Researcher: An aspartate sits on an exposed strand of our target, the anaerobic ribonucleoside-triphosphate reductase-activating protein from Oscillospiraceae. The binder facing it is a nanobody, numbered sequentially rather than by an antibody scheme.

Target: MECNICLMDITYSSSVDGTGFRDVLFVAGCPHRCEGCHNPKTWDFNAGKKVNCDEIFLNLNKSSITNVTFSGGEPFCQAEALLYLARRIKKETKKTIWIYSGYLFEEIILDKIKLNLLKECDVLVDGKFEKDKKGLNLKFKGSENQRIIDIKKSLKENKVILF

Starting nanobody: DVQLVESGGGLVNPGGSLRLSCAASGRIDGNTHMGWFRQAPGKEREFVVAIKNSLVFSDAVSLEGRFTISRDNAKNTVYLQINSLRPEDTAVYYCASALSRGGRGIHEPENVDYWGQGTLVTVSS

The two are predicted to dock like this:
Amino acid sequence: MECNICLMDITYSSSVDGTGFRDVLFVAGCPHRCEGCHNPKTWDFNAGKKVNCDEIFLNLNKSSITNVTFSGGEPFCQAEALLYLARRIKKETKKTIWIYSGYLFEEIILDKIKLNLLKECDVLVDGKFEKDKKGLNLKFKGSENQRIIDIKKSLKENKVILF
Amino acid sequence: DVQLVESGGGLVNPGGSLRLSCAASGRIDGNTHMGWFRQAPGKEREFVVAIKNSLVFSDAVSLEGRFTISRDNAKNTVYLQINSLRPEDTAVYYCASALSRGGRGIHEPENVDYWGQGTLVTVSS
């Protein structure tokens, strides 16, 4: 199966993109256009480079001590490709998956393809970056409006349960 | 700091192959991209391919799979294998290196931290 992700970058062993050390995929493309965005070039879906999903998996699997974060522009705009990757991670490793999105949990669950990807992730950080709510002491999020959501508990309870 | 030295350029017939080398001096870590750009006469410098921790970033569609990057970590050297050379591949090829910061990627020239001097590839017409 041929699967590609439009990828801006991957950062290894980050301590600021979720709990522990995580290898972070920064995907291309973002429809949100947040004011004060640090990476406005990521708004263009053509800004990244296509990288084969299986090559990404093999690359992530070189480390046994790091987990995975999907970030960048908007991961849910590449939900089918990321779903393939997430399923392989879940099947072949014990790594946890964090996912960052400008969409809200309530929006994601209404879209069948996005929901399928969400189900394969462990933690969702949702909400658009809001410049007026930026905080210097925020952990794992850029602005106070964003939520850190336990995906499995939230899906089970059919409501947002914070992580 | 990092210094990048390219070699392997030259004159080649259409359909031929070349292997470019880029030797890096200084400290290179796993969050550093290394890669290649090229600049044809009268054109802007354009991204060709990069590698980071064995993961390859390329414009495979526009290059039709003719460009292959590899890395020898022991020699701190990256290679660009160019196959099925065409006259439009004539350019100065630049080795480039960048630290990843906030997911900005190396494929934009403004994100490159270190450039080599360039090596000329000429494909006869």

Modeller: All structures and binding outcomes here are computed predictions, not measurements. That aspartate, target D9, meets binder H33, K52, F57 and S100. Each trial makes swaps in the baseline, the best nanobody so far, and is compared with it.

Researcher: What does K52R+V56T+S58T+S100W do?

Modeller: In CDR2, K52 forms a salt bridge with target D9, hydrogen-bonds to the I10 backbone and rests against I10 and Y12. Binder V56 and S58 graze target V51 and K49, while S100 in CDR3 hydrogen-bonds to target D9. The result is a large predicted loss, with no reliable pose. Arginine may not fit the lysine's niche, but no swap is isolated.

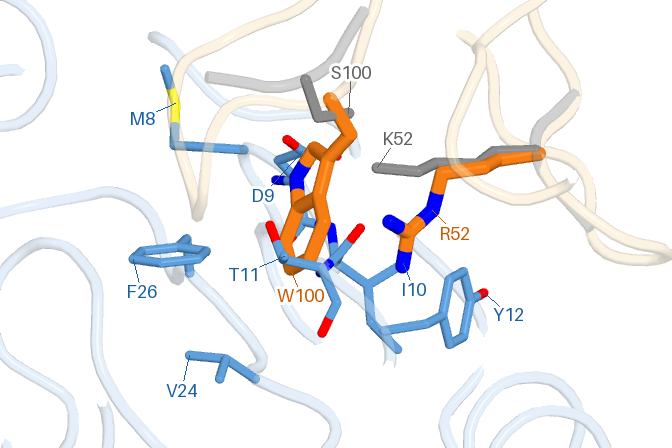
K52R+S100W overlaid on the earlier pose near target D9, I10, T11 and Y12, with old side chains gray, new ones orange and target residues blue. Each close-up shows one of several predicted models, with close polar atoms joined by dashes; the discussion ignores those that don't recur across predictions.

Researcher: And S54A+L55D+F57L+E108D?

Modeller: S54 hydrogen-bonds to target K62, and E108 brushes target K41. L55 lies against target V51, E55, I56 and N59, and F57 against target L7, D9 and K49. This variant ranks far lower and cannot be placed confidently. One plausible cost is putting aspartate on a partly hydrophobic patch beside a glutamate.

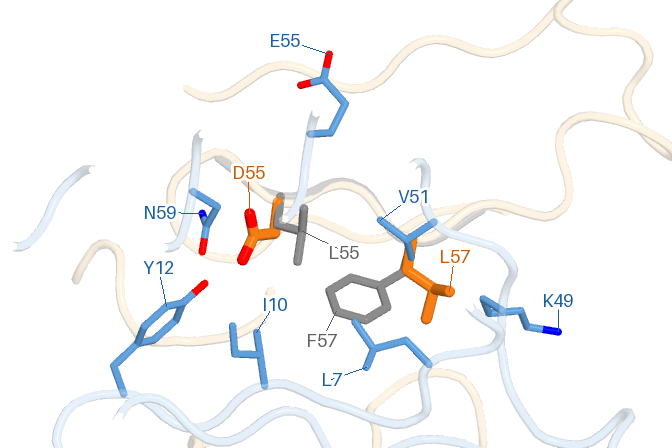
L55D+F57L on the earlier pose, near target L7, K49, V51 and E55.

Researcher: What about L55F+G103R?

Modeller: L55 occupies that patch, and G103 in CDR3 skims target M8, D9, F26 and N39. The pair is predicted to weaken binding greatly, leaving no dependable pose. Both swaps add bulk where room may be limited.

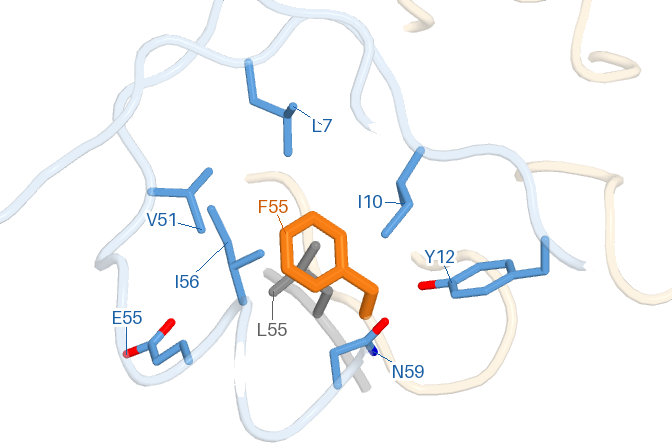
L55F among target I10, V51, E55, I56 and N59.

Researcher: How does F57R+E108M fare?

Modeller: F57 covers target L7, D9 and K49, while E108 just reaches target K41. It is a far poorer predicted binder, with no settled placement. Losing the ring and bringing positive charge near target K49 could both hurt.

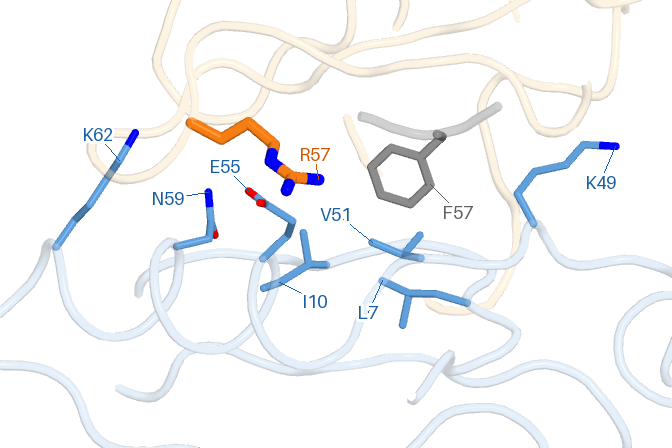
F57R on the earlier pose, beside target L7, K49 and V51.

Researcher: And K52R+N53K?

Modeller: K52 pairs with target D9. N53 leans on target Y12, and its backbone hydrogen-bonds to target N59. The predicted loss is large and the pose uncertain. Both trials containing K52R fare badly, suggesting that charge alone is insufficient there, though other swaps accompany it each time.

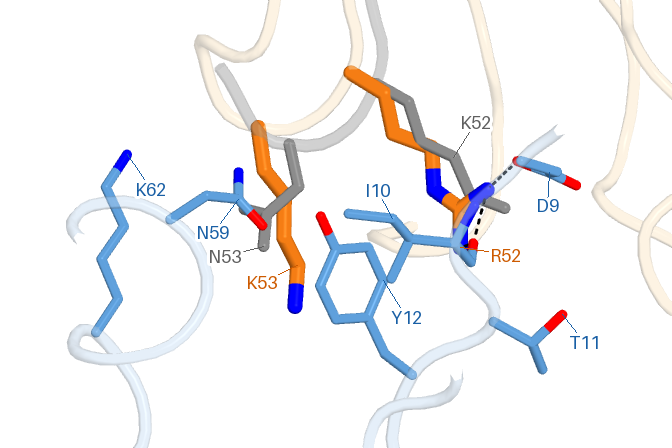
K52R+N53K with target D9, Y12, N59 and K62.

Researcher: What happens with G30I+G102K?

Modeller: G30 in CDR1 hardly reaches target Y12, and the G102 backbone hydrogen-bonds to target N39. This is a predicted gain and becomes the baseline. I30 now packs against target Y12. K102 keeps the backbone bond, lies along target F26 and forms a salt bridge with target D17. Both side chains seem to use surface the glycines leave vacant, so either may contribute.

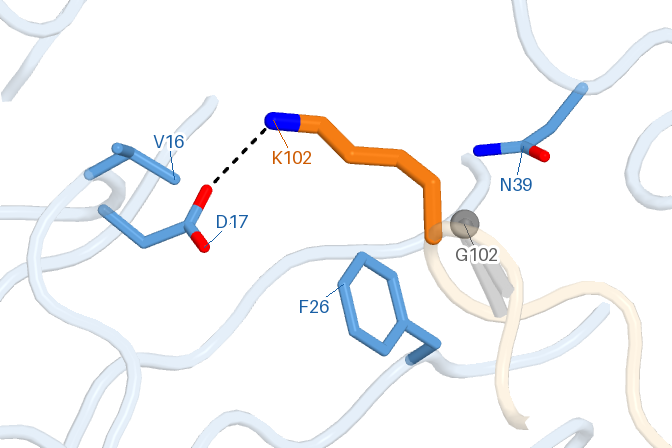
G102K with target D17, F26 and N39.

Researcher: What comes of N31Y+V56E?

Modeller: N31 touches target T11 and Y12 and hydrogen-bonds to the latter's backbone, while V56 grazes target V51. The design ranks far lower, without a trustworthy pose. Tyrosine probably cannot reproduce asparagine's short reach to the backbone, though the new glutamate may also matter.

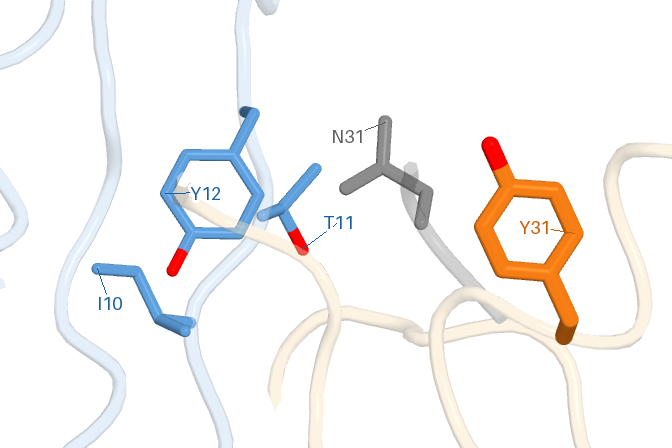
N31Y on the earlier pose, beside target I10, T11 and Y12.

Researcher: And I30M+H33Y+S58D+S100A?

Modeller: I30 contacts target Y12, and S58 skims target K49. H33 hydrogen-bonds to target D9, and S100, in this baseline, to target T11. Predicted binding weakens sharply, and no clear pose emerges. A larger ring at binder position 33 might crowd the strand, but the swaps cannot be separated.

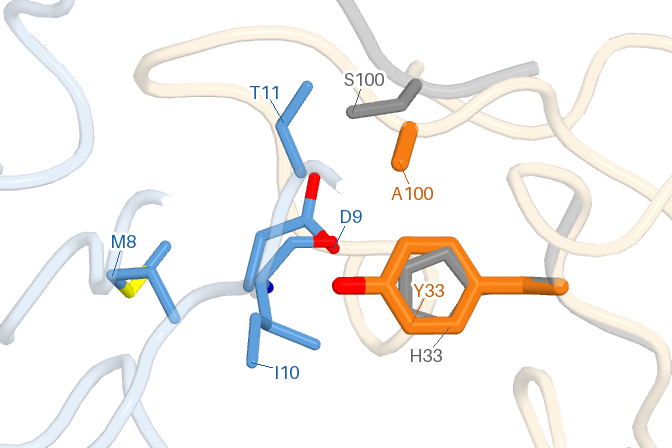
H33Y+S100A on the earlier pose, near target D9 and T11.

Researcher: How about L55F+F57L?

Modeller: L55 sits against target V51 and the helix residues E55, I56 and N59. F57 spans target L7, D9, K49 and V51. The swaps bring a large predicted loss. F55 leaves the helix, contacting target L7, I10 and V51, and L57 retains only target K49. Binder K52 also loses its packing with target I10, and N53 its backbone bond to target N59. This patch appears to need particular shapes as well as hydrophobicity.

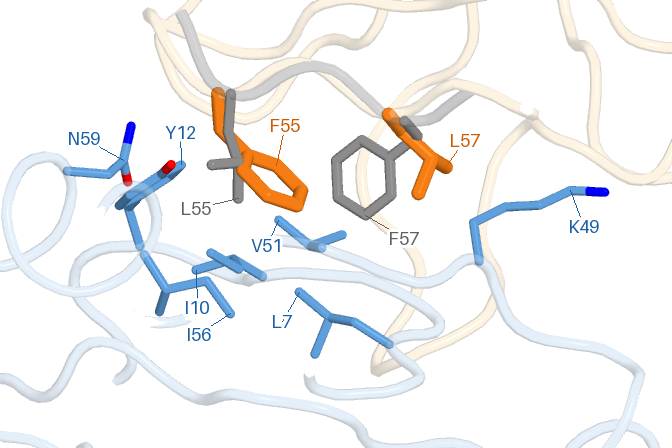
L55F+F57L among target L7, I10, K49 and V51.

Researcher: What does N31A+L55W give?

Modeller: N31 bonds to the target's Y12 backbone, and L55 nestles against the target helix. The variant ranks far lower, with its placement unresolved. Alanine cannot make that side-chain bond, and tryptophan may be oversized. Every trial replacing L55 loses, consistent with a preference for leucine's shape, although none changes it alone.

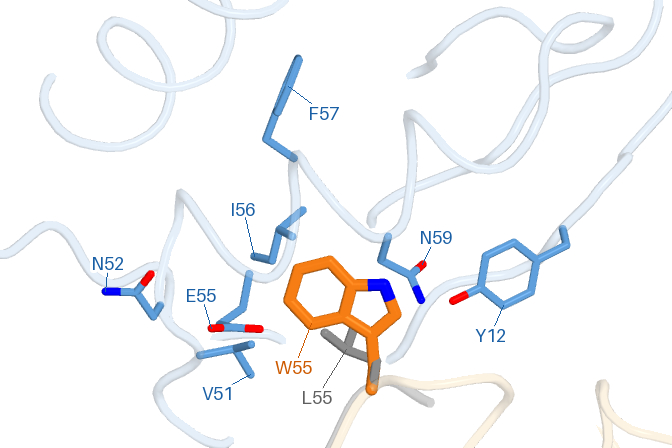
L55W on the earlier pose, near target V51, E55, I56 and N59.

Researcher: And S100W+H107Y?

Modeller: S100 hydrogen-bonds to target T11, and H107 in CDR3 rests on target M8 and K49. The pair is predicted to strengthen binding and is carried forward. W100 both bonds to and packs against target T11. Y107 preserves the histidine's packing and adds a hydrogen bond to the target's M8 backbone. Larger rings with polar groups may reach the strand better. Evidently S100W, also part of the first trial, is tolerated in this setting.

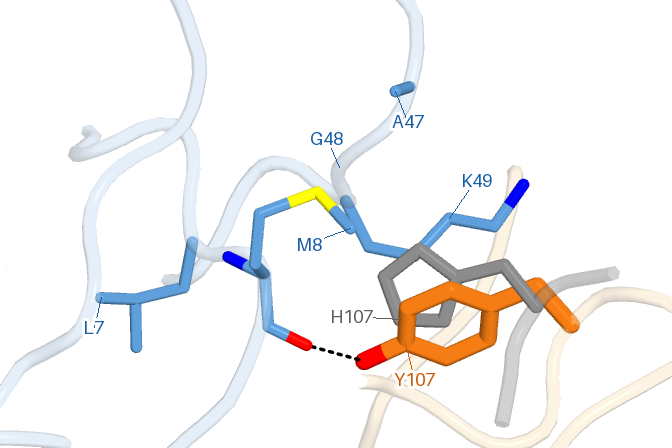
H107Y with target M8, A47 and K49.

Researcher: What follows from I30M+G105V?

Modeller: I30 lies on target Y12, and G105 in CDR3 brushes target M8. This ranks lower. Yet M30 still meets target Y12, V105 packs against target M8, and Y107 gains a bond to the target's L7 backbone. The contacts do not explain the loss.

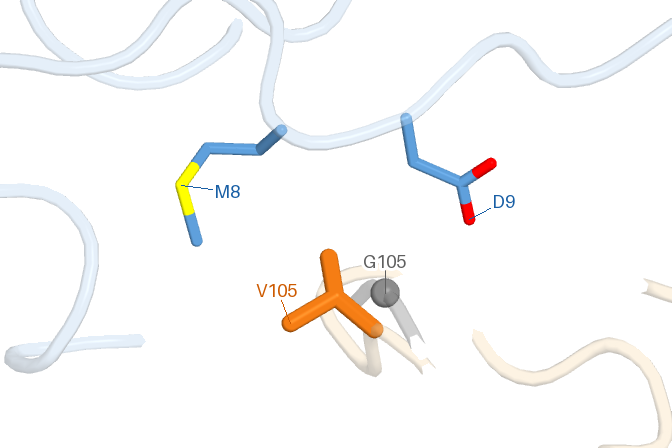
G105V beside target M8 and D9.

Researcher: How does S58Y+E108D compare?

Modeller: S58 lightly touches target K49 and K50, and E108 now has a salt bridge with target K41. It is a poorer predicted binder. Y58 only grazes target K49, and D108 keeps the bridge. Elsewhere, L55 gains packing with target I10 as K52 loses it, and S54 and W100 lose hydrogen bonds to target N59 and T11, respectively. A small shift across the interface may be responsible.

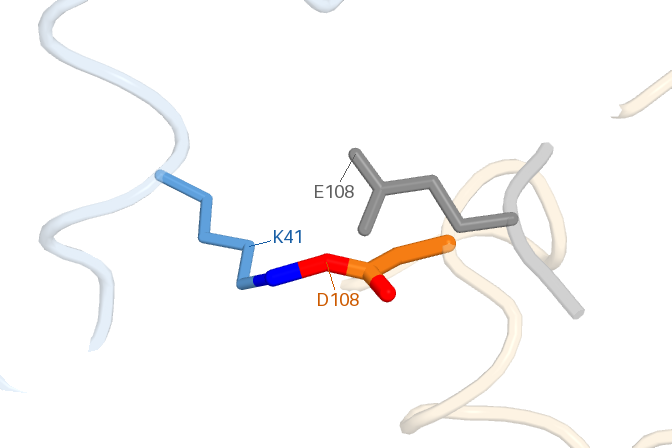
E108D beside target K41.

Researcher: And N53L+W100H+R104Q+E108Q?

Modeller: N53 contacts target Y12 and N59, and W100 target T11. R104 skims target M8, D9, H38 and N39, while E108 pairs with target K41. A large predicted loss follows, with no credible pose. Glutamine cannot keep the salt bridge and histidine offers less surface, so several costs may add up.

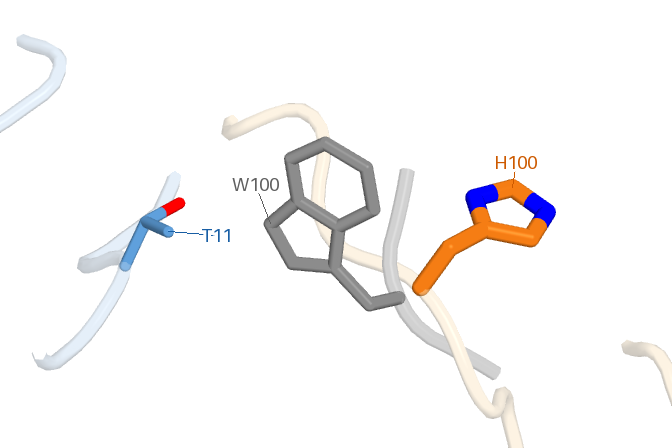
W100H on the earlier pose, beside target T11.

Researcher: What about N31Q+K102I?

Modeller: N31 touches target T11 and Y12 and bonds to the latter's backbone. K102 pairs with target D17 and lies along target F26. These swaps are predicted to weaken binding. Q31 keeps its contacts with target Y12 but loses T11, and I102 keeps target F26 without the salt bridge. Either missing contact could account for it.

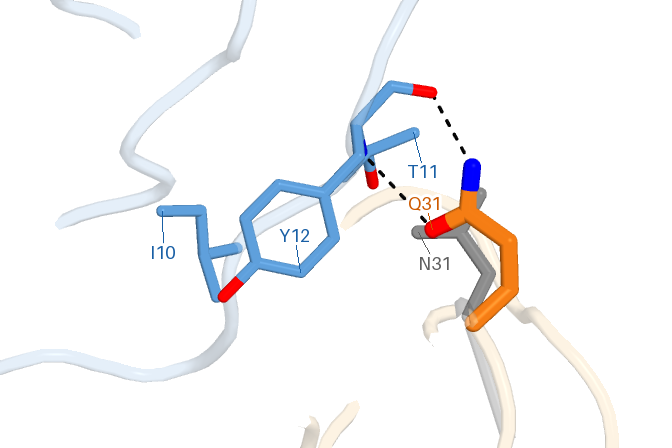
N31Q with target I10, T11 and Y12.

Researcher: Where does D59Q+E108D land?

Modeller: In this baseline D59 makes only slight contact with target K49, and E108 bridges to target K41. It ranks far lower and lacks a reliable pose. Since D108 can keep its bridge, suspicion falls on removing the charge of D59, which pairs with target K49 in the starting design.

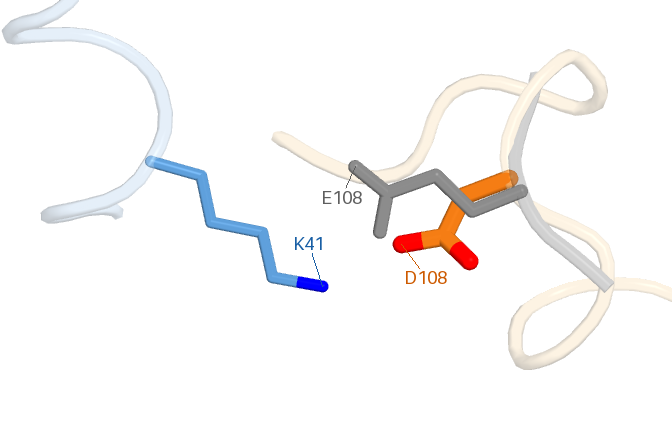
E108D on the earlier pose, near target K41.

Researcher: And S54D+V56T+W100S+R101T?

Modeller: S54 hydrogen-bonds to target N59 and K62, and W100 bonds to and covers target T11. V56 and R101 graze target V51 and D9, respectively. The result is a predicted gain and the new baseline. D54 forms a salt bridge with target K62, T56 still grazes target V51, S100 has no persistent contact, and T101 hydrogen-bonds to target D9.

The backbones of binder N53 and G103 gain bonds to target K62 and D9, respectively. Meanwhile H33 loses its bond to target D9, K52 its packing with target I10, and K102 its bridge to target D17. The new polar contacts plausibly outweigh those losses, though no single swap can take the credit.

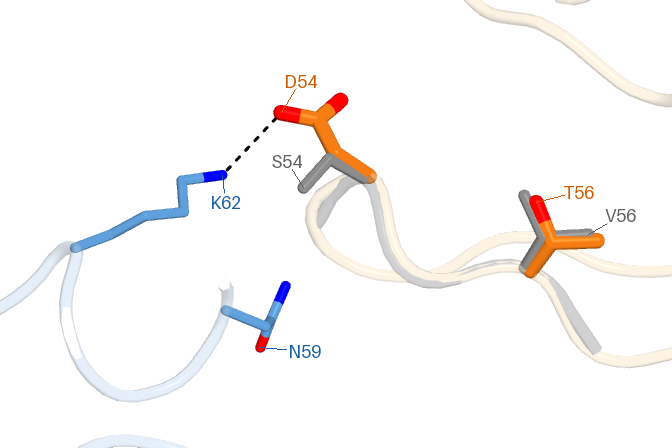
S54D+V56T with target N59 and K62.

Researcher: Which design comes out best overall?

Modeller: That one, a far better predicted binder than the start, with a confidently modelled interface. It carries G30I+S54D+V56T+R101T+G102K+H107Y, with position 100 back to serine.

Final nanobody: DVQLVESGGGLVNPGGSLRLSCAASGRIDINTHMGWFRQAPGKEREFVVAIKNDLTFSDAVSLEGRFTISRDNAKNTVYLQINSLRPEDTAVYYCASALSTKGRGIYEPENVDYWGQGTLVTVSS

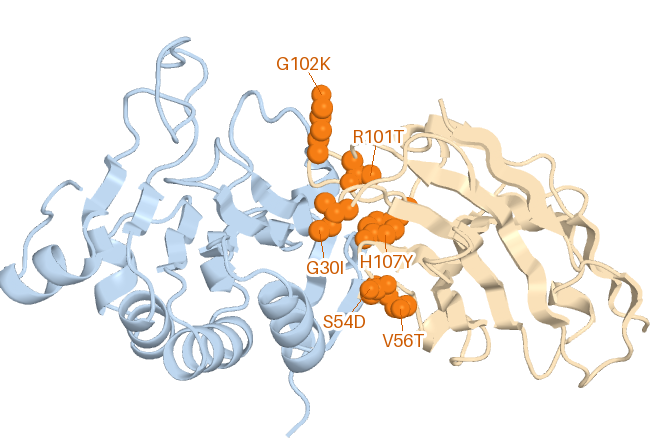
The final complex, with the target pale blue, the binder pale orange and side chains that differ from the start as orange spheres.

Researcher: So what does this target want from a binder?

Modeller: The predictions favor polar partners along the target strand from M8 to Y12. Binder K52, T101 and the backbones of G103 and G105 surround target D9, while N31, K52 and Y107 bond to the strand's backbone. Hydrophobic packing comes from I30 on target Y12, L55 against the target helix, and F57 over target L7, K49 and V51. Acidic binder residues D54, D59 and E110 meet target K62, K49 and K41, respectively.

The predictions argue against arginine at binder position 52, changing the shape or charge of L55 and F57, replacing N31, and neutralizing the acids near the target's lysines. Each lesson rests on combined swaps, and added contacts alone do not guarantee a predicted gain.